A nanobody against the FAD assembly factor SdhE

A glycine sits just past the end of a helix in SdhE, an FAD assembly factor from Alphaproteobacteria. Having no side chain, it offers a binder only backbone. The rest of the site mixes hydrophobic and charged residues from helices and loops.

Target sequence: MSSLKETPEARRKRLLWRASHRGMREMDLLLGGFARTHLDRLTGSELDELEAIIGLPDRELMGWILGDHPVPQLQATATLKALLSFRP

Starting nanobody: QVQLVESGGGSVQAGGSLRLSCVASGDISNIAVIGWFRQAPGKEREGVAALVINLRFRYYADSVKGRFTVSLDNAKNTVYLQMNSLKPEDTALYYCAARLYSTVVSSNPQEDFYWGQGTQVTVSA

Structure prediction before any mutation:
């Protein structure tokens, strides 16, 4: 039985959908807007970084937006910094 | 490149009210987040209430929900913190703080914030 690999186009569509359907309007605007704006230009490693960000709870992301607590060094990627600087 | 000037701190008895003001000037159209942090002696600075401007989101710490209200007067470029039903535990130095969209986020996001000088709030039993 062979497995189908996700194409780069399918991956980008999946990430866009996940970023835009968080169940919280504010995160849909921020993360969905960022994904719509940047996904086509991201490299493989940047897509990996974005996917990791999308997998985080909204509470964690909002805490970083608000400056409530520091970003752990392993999560302070260039992609996260770009997200936090994004004007929705 | 943003300046923040706080006012309105003071001493009150428990159950009282105070209204803090923060006047913003400079590159204010580029503000992403503006709000209030506080630091009690021997404790770490904590977020109290904030506005995430372009998301139209108001944040409140659990300890102040229902008692504190953050608001913005666009005409005066002033953010207010209305503090009602004050408790001795609310005693702290209160800071207005803002982050711009153009600021590069460091590993500690508070390092990307502009900070006011702080205004003392003291609540006696």
């Amino acid at each position: 039985m062979s497995s189908l690999k996700e194409t780069p186009e399918a991956r980008r569509k999946r990430l866009l959908w996940r970023a835009s359907h968080r169940g919280m309007r504010e995160m849909d605007l921020l993360l969905g807007g960022f994904a719509r704006t940047h996904l086509d230009r991201l490299t493989g490693s940047e897509l990996d970084e974005l996917e990791a960000i999308i997998g985080l709870p909204d509470r964690e992301l909002m805490g970083w937006i608000l400056g409530d607590h520091p970003v752990p060094q392993l999560q302070a990627t260039a992609t996260l910094k770009a997200l936090l600087s994004f004007r929705p | 490149q943003v300046q923040l000037v706080e006012s309105g701190g003071g001493s009150v008895q428990a159950g009282g009210s105070l209204r803090l003001s923060c006047v913003a000037s400079g590159d204010i159209s580029n503000i992403a987040v503006i709000g209030w942090f506080r630091q009690a002696p021997g404790k770490e600075r904590e977020g109290v209430a904030a506005l995430v401007i372009n998301l139209r989101f108001r944040y409140y710490a659990d300890s102040v929900k229902g008692r504190f209200t953050v608001s913005l007067d666009n005409a005066k470029n002033t953010v207010y913190l209305q503090m009602n039903s004050l408790k001795p535990e609310d005693t702290a130095l209160y800071y207005c703080a803002a982050r711009l969209y153009s600021t590069v986020v460091s590993s500690n996001p508070q390092e990307d914030f502009y900070w006011g000088q702080g205004t003392q709030v003291t609540v006696s039993a």

All structures and binding outcomes here are model predictions, and experiments might show something different. Numbering runs sequentially along each chain, without an antibody scheme. Each step makes substitutions in the template, meaning the best design so far, and they are carried forward only where stated.

Step 1 is N30S+T103I. The binder's Asn30, in CDR1, hydrogen-bonds to target Arg87, while Thr103 in CDR3 grazes target Ser85. The predicted verdict is reduced binding. The variant has no reliable pose. Serine may be too short to reach the arginine, but the two substitutions cannot be judged separately.

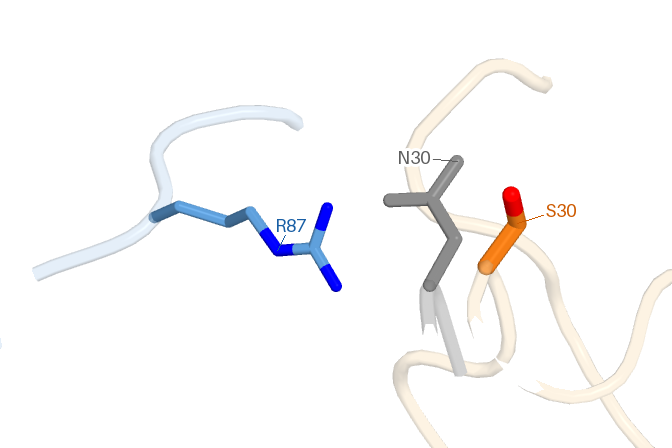
N30S beside target Arg87, with the old side chain gray, the new one orange and the target blue. In every panel, a dashed line is a polar contact in that particular model; a bond that most other predictions lack is treated as absent in the text.

Step 2 is Y59W+Y101P. Tyr59 in CDR2 rests on target Leu66, and Tyr101 in CDR3 lies against target Phe86 and Arg87. When the pair enters the template, predicted binding declines sharply. The new contacts are uncertain. Proline removes an aromatic face and restricts the backbone, while tryptophan may crowd its surroundings.

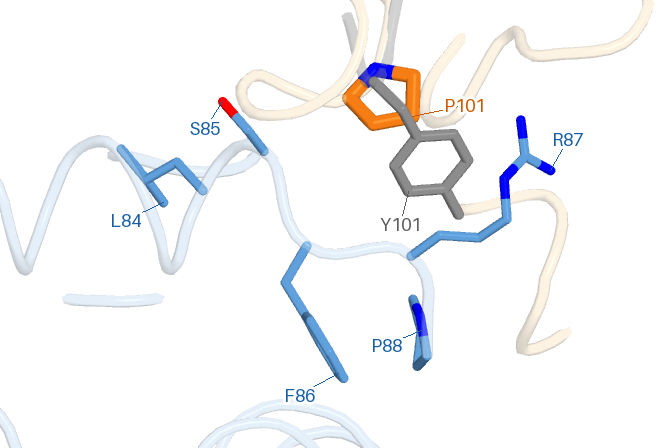
Y101P, laid onto the earlier pose, with target Leu84 through Pro88.

Step 3, Y101E+V105M, replaces the same CDR3 tyrosine along with Val105, which contacts target Lys81 and Leu84. In the model, the nanobody ends up binding much worse. No dependable complex emerges. Although glutamate could in principle pair with target Arg87, charge may be a poor exchange for the ring's packing, and methionine may also fit badly.

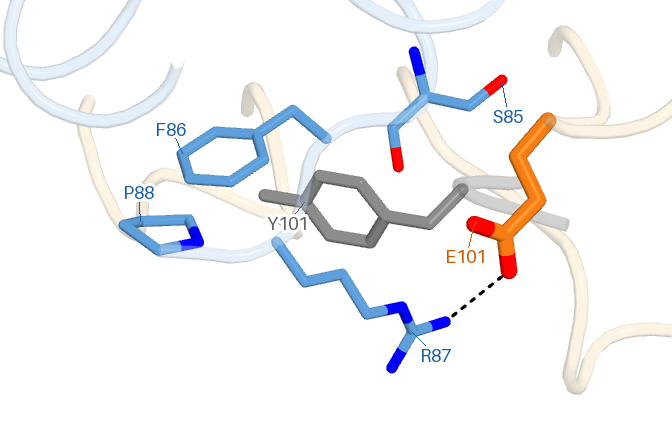
Y101E near target Phe86 and Arg87.

Step 4 is P109G+Q110R, in CDR3. Pro109 sits against target Pro70 and Val71, and the binder's Gln110 hydrogen-bonds to the backbone of target Gly67, the glycine beyond the helix. With these substitutions, the computed hold loosens greatly. The binder cannot be placed with confidence. Lost loop rigidity, a lost hydrogen bond or both could be responsible.

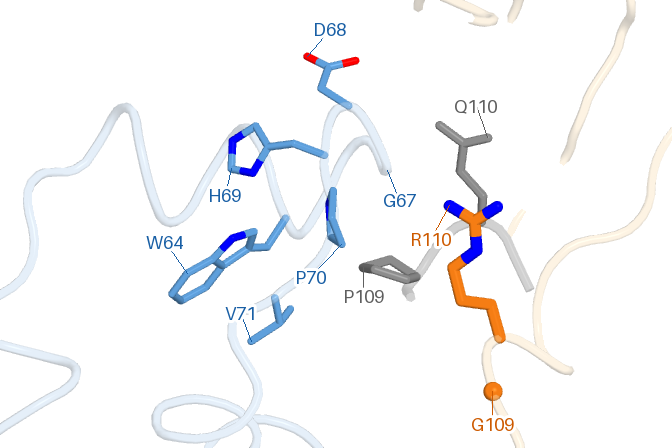
P109G+Q110R, laid onto the earlier pose, near target Gly67, Pro70 and Val71.

Step 5, A50E+P109F, changes that proline together with Ala50 in CDR2, which lightly touches target Leu66. The variant is expected to come out behind the template. Its pose is unresolved, but a carboxylate beside a leucine and a bulky ring in place of proline are both plausible liabilities.

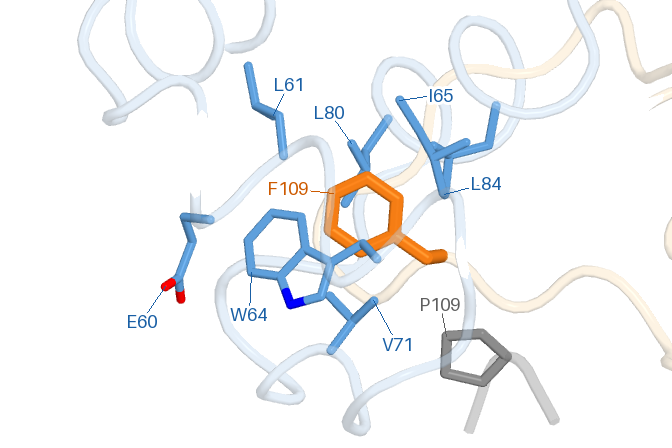
P109F, laid onto the earlier pose, with target Trp64, Ile65 and Val71.

Step 6 makes V105L alone, where the binder's valine meets target Lys81 and Leu84. The prediction is a large regression from the template. No trustworthy contacts are available to explain it. Leucine is only one carbon larger, so the loop as it stands may have little freedom to accommodate a different shape.

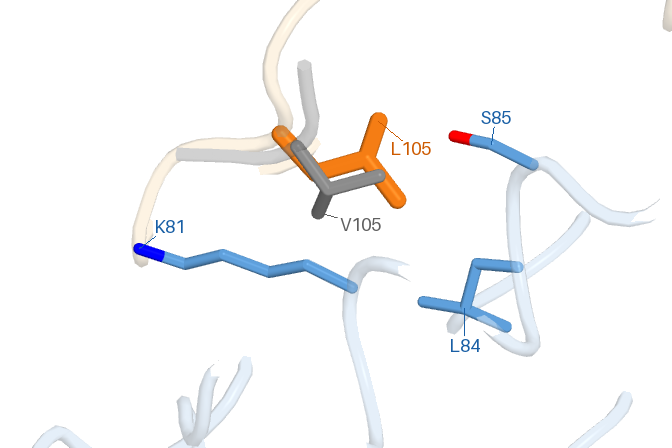
V105L beside target Lys81, Leu84 and Ser85.

Step 7, Y101D+V105Q, puts polar groups where the binder's tyrosine covers target Phe86 and Arg87 and its valine meets target Lys81 and Leu84. The computed verdict is greatly reduced binding. No convincing pose is found. Aspartate and glutamine are costly to withdraw from water and probably suit these packing roles poorly.

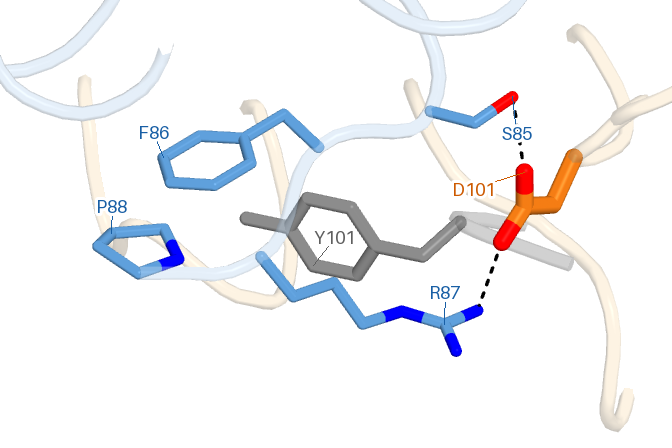
Y101D with target Ser85 through Pro88.

Step 8 is V33N+N54S. Val33 in CDR1 nestles against target Ile65 and Leu66, and Asn54 in CDR2 leans on target Pro88. When both are replaced, modelled binding declines. The geometry is uncertain, though an amide seems a poor partner for aliphatic side chains, and serine may cover less of the proline.

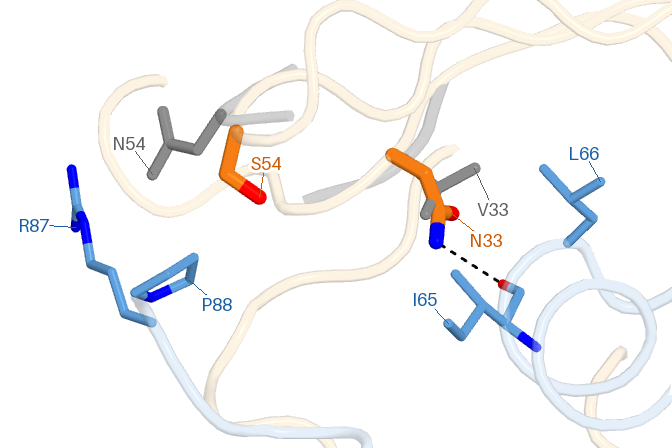
V33N+N54S with target Ile65, Leu66, Arg87 and Pro88.

Step 9 is S29Y+N108I. Ser29 in CDR1 only skims target Arg87, as Asn108 in CDR3 does target Pro70. The nanobody is predicted to end up binding worse. It has no reliable pose, and such marginal starting contacts do not explain the loss.

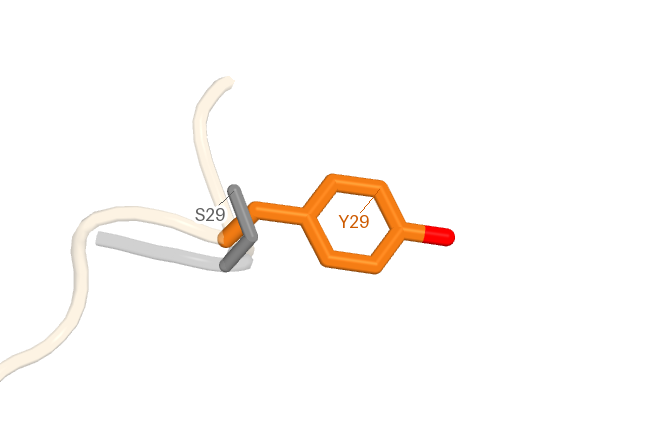
S29Y, with no target residue near enough to be drawn.

Step 10 is F57L, at a CDR2 ring that lies across target Met24, Glu26 and Met62. With leucine there, the predicted hold loosens. Its contacts cannot be assigned. The branched side chain may give up the ring's flat packing while still occupying the space.

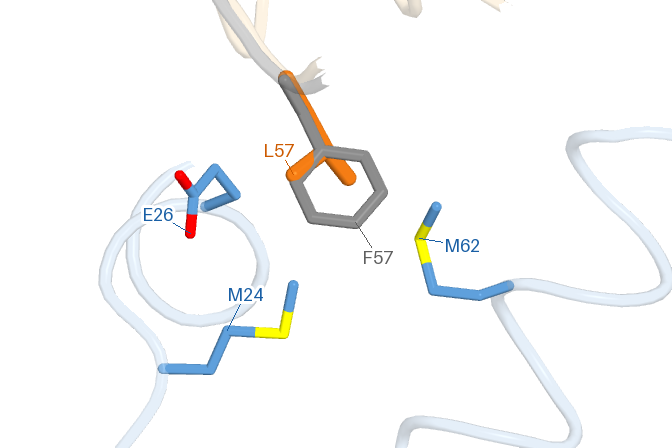
F57L facing target Met24, Glu26 and Met62.

Step 11 is V105L+S107G, in CDR3. Val105 touches target Lys81 and Leu84, and the binder's Ser107 shares a backbone-to-backbone hydrogen bond with target Val71. This variant is expected to come out far ahead, and it becomes the template.

Leu105 keeps the valine's partners and adds a backbone hydrogen bond with target Lys81, while Gly107 preserves the bond to target Val71. Elsewhere the binder's Arg99 gains a hydrogen bond to the backbone of target Ile65, and its Gln110 loses the one to target Gly67. Since V105L alone fares badly, Gly107 makes the difference when leucine is present, perhaps by letting the loop settle around the larger side chain. S107G by itself is untested.

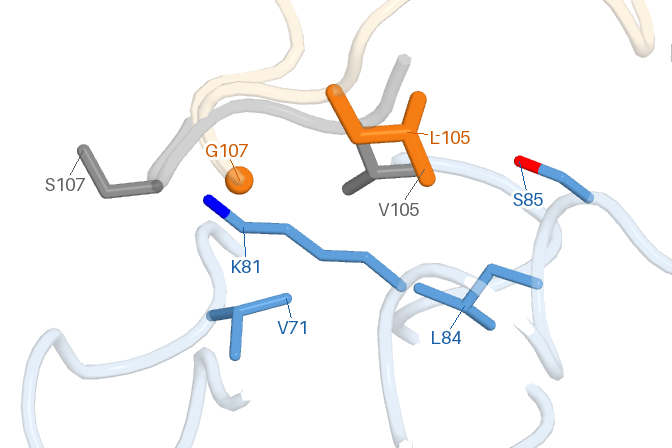
V105L+S107G with target Val71, Lys81 and Leu84.

Step 12, F57G, removes the CDR2 side chain covering target Met24, Glu26 and Met62. The prediction is an improvement, and the substitution joins the template. Gly57 only brushes target Arg25 and Glu26, but the binder's Tyr59 takes over the phenylalanine's former partners. Glycine apparently clears room for a neighbouring ring, which leucine in step 10 may not have done.

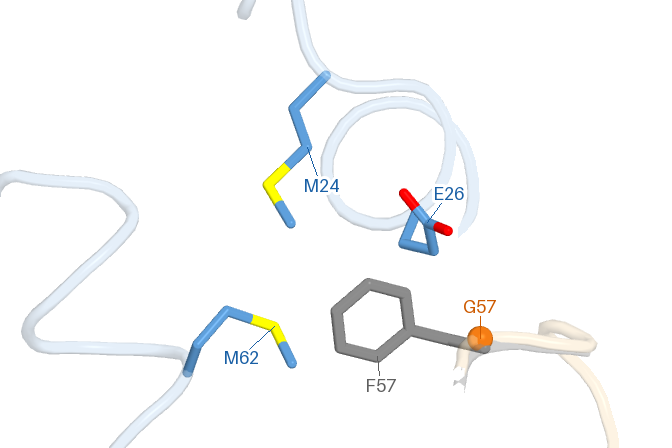
F57G opposite target Met24, Glu26 and Met62.

Step 13 is P109R. In this template the CDR3 proline fits against target Gly67, His69 and Pro70. The modelled verdict is severely reduced binding. No pose is dependable, but this single substitution suggests that a compact, rigid ring suits the target loop better than a long, charged chain.

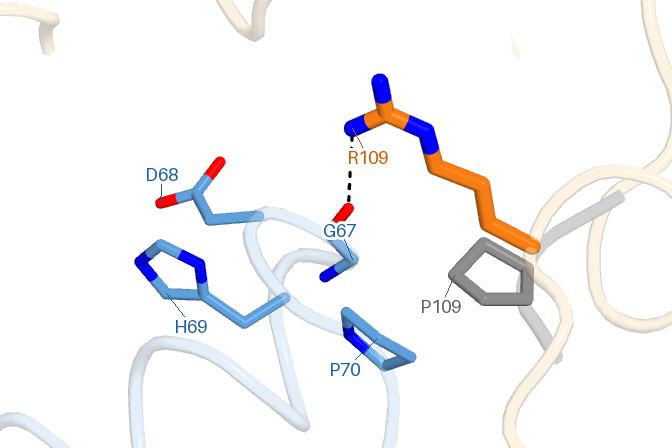
P109R beside target Gly67 through Pro70.

Step 14 is S29Y+Y59L. The binder's Ser29 scarcely reaches target Arg87, whereas its Tyr59 now spans target Met24, Glu26, Met62 and Leu66. When the pair is introduced, predicted binding declines steeply. The arrangement is unresolved. Leucine probably cannot cover the same patch, although S29Y, also present in step 9, may contribute.

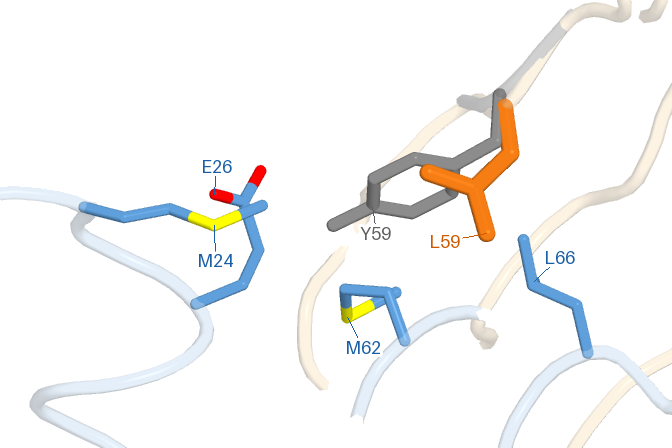
Y59L, laid onto the earlier pose, with target Met24, Glu26, Met62 and Leu66.

Step 15 is N54I+L55W, in CDR2. Asn54 touches target Pro88. The binder's Leu55 makes a backbone hydrogen bond with target Arg25 and sits among target Glu26, Leu29 and Pro88. In the model, the nanobody ends up binding worse. Its Ile54 retains the proline contact, while Trp55 meets target Glu26, Leu29 and Leu30 without the hydrogen bond. The binder's Tyr59 also loses target Met24 and Glu26, suggesting that the added bulk displaces CDR2.

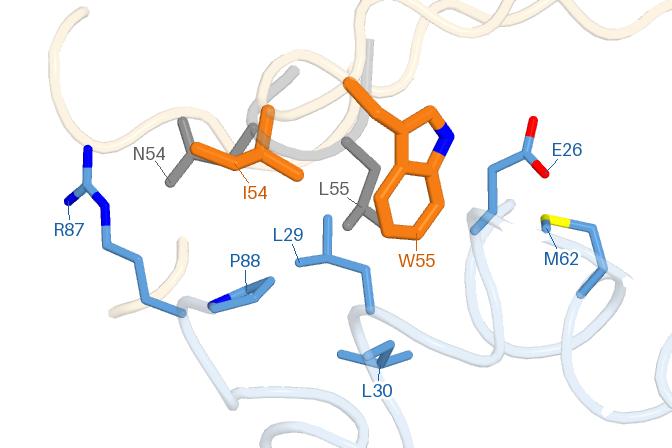
N54I+L55W among target Glu26, Leu29, Leu30 and Pro88.

Step 16 is V52L+F113W. Val52 in CDR2 contacts target Ile65, and Phe113 in CDR3 lies over target Gly67. With both enlarged, the computed hold loosens greatly. The binder's Leu52 reaches target Met62, Ile65 and Leu66, but its Trp113 merely grazes target Leu66. Contacts appear elsewhere with target Trp64, Leu84 and Ser85, yet framework Phe37 leaves target Gly67, binder Asn54 leaves target Pro88, and binder Arg99 loses its bond to the backbone of target Leu84. The larger residues seem to shift the whole fit.

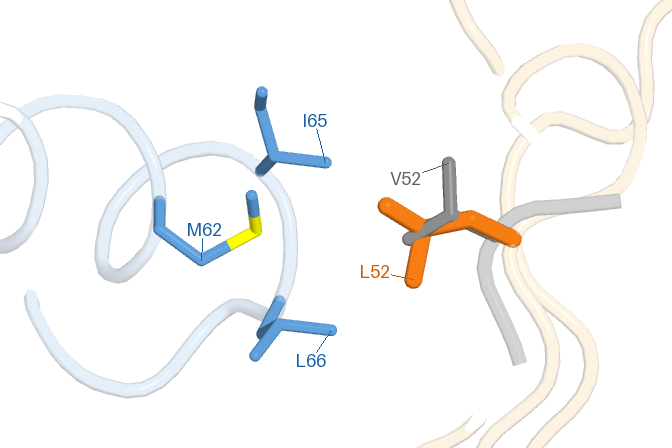
V52L against target Met62, Ile65 and Leu66.

Step 17, S29W+F113R, replaces the binder's serine near target Arg87 and its phenylalanine over target Gly67. The variant is expected to fall far behind the template. Its placement is uncertain. Arginine may be a poor stand-in for a ring lying against backbone, though the tryptophan could share the blame.

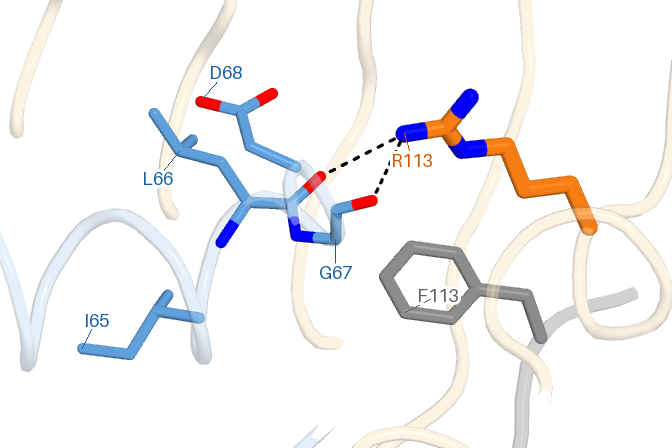
F113R near target Ile65 through Asp68.

Step 18 is A50G+Y59H, in CDR2. Ala50 just reaches target Leu66, and the binder's Tyr59 covers target Met24, Glu26, Met62 and Leu66. The prediction is an improvement, and both substitutions enter the template. His59 gives up target Met24 but keeps the other partners and hydrogen-bonds to target Glu26, while Gly50 remains marginal. A ring that both packs and donates a hydrogen bond plausibly suits this mixed patch, although neither substitution is tested alone.

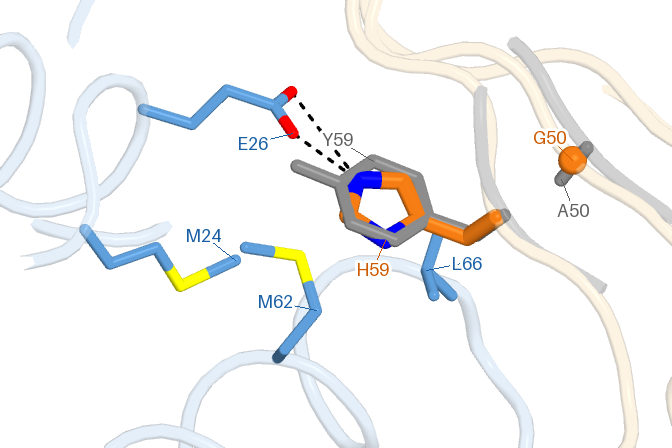
A50G+Y59H with target Met24, Glu26, Met62 and Leu66.

Step 19 is H59Y+P109G. The binder's His59 bonds to target Glu26 and touches target Met62 and Leu66, and its Pro109 meets target Gly67, His69 and Pro70. The predicted verdict is greatly reduced binding. No reliable pose results. Tyrosine serves in earlier templates, whereas every variant lacking Pro109 falls behind, so the proline's loss is the likelier cause.

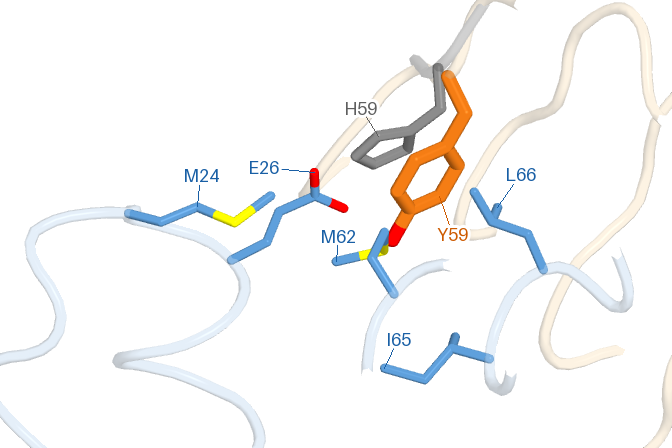
H59Y, laid onto the earlier pose, near target Glu26, Met62 and Leu66.

The best design is that of step 18. It carries A50G+F57G+Y59H+V105L+S107G and is predicted to bind far better than the starting nanobody, through a confidently modelled interface.

Final sequence: QVQLVESGGGSVQAGGSLRLSCVASGDISNIAVIGWFRQAPGKEREGVAGLVINLRGRHYADSVKGRFTVSLDNAKNTVYLQMNSLKPEDTALYYCAARLYSTVLSGNPQEDFYWGQGTQVTVSA

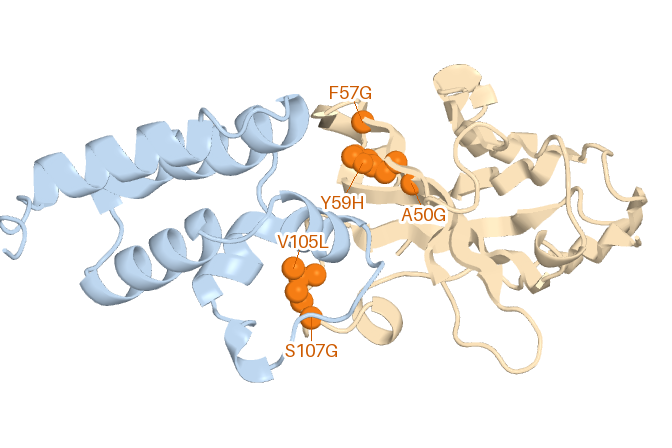
The final complex, with the target pale blue, the binder pale orange and side chains that differ from the start as orange spheres.

In CDR3, the predictions favor Leu105 against target Lys81 and Leu84, provided that Gly107 accompanies it. They also favor a rigid Pro109 beside target Pro70 and an aromatic Tyr101 on target Phe86 and Arg87. In the preferred model, the binder's Arg99 bonds to the backbone of target Ile65 and Leu84, its Phe37 and Phe113 cover target Gly67, and its Val33 meets target Ile65 and Leu66.

In CDR2, they favor Leu55 against target Leu29 and Pro88, with glycines at 50 and 57 around a histidine at 59. Both His59 and the backbone of Gly57 hydrogen-bond to target Glu26. Further polar links join binder Asn30 to target Arg87 and, through a salt bridge, framework Asp62 to target Arg59.

The predictions disfavor replacing the binder's Pro109, putting polar or charged groups at its packing positions 33, 101, 105 and 113, and placing tryptophan at 55 or 113, though most of that evidence comes from paired substitutions. Every predicted gain includes a new glycine, which suggests that this site rewards giving the contacting side chains room to settle, as long as the proline stays in place.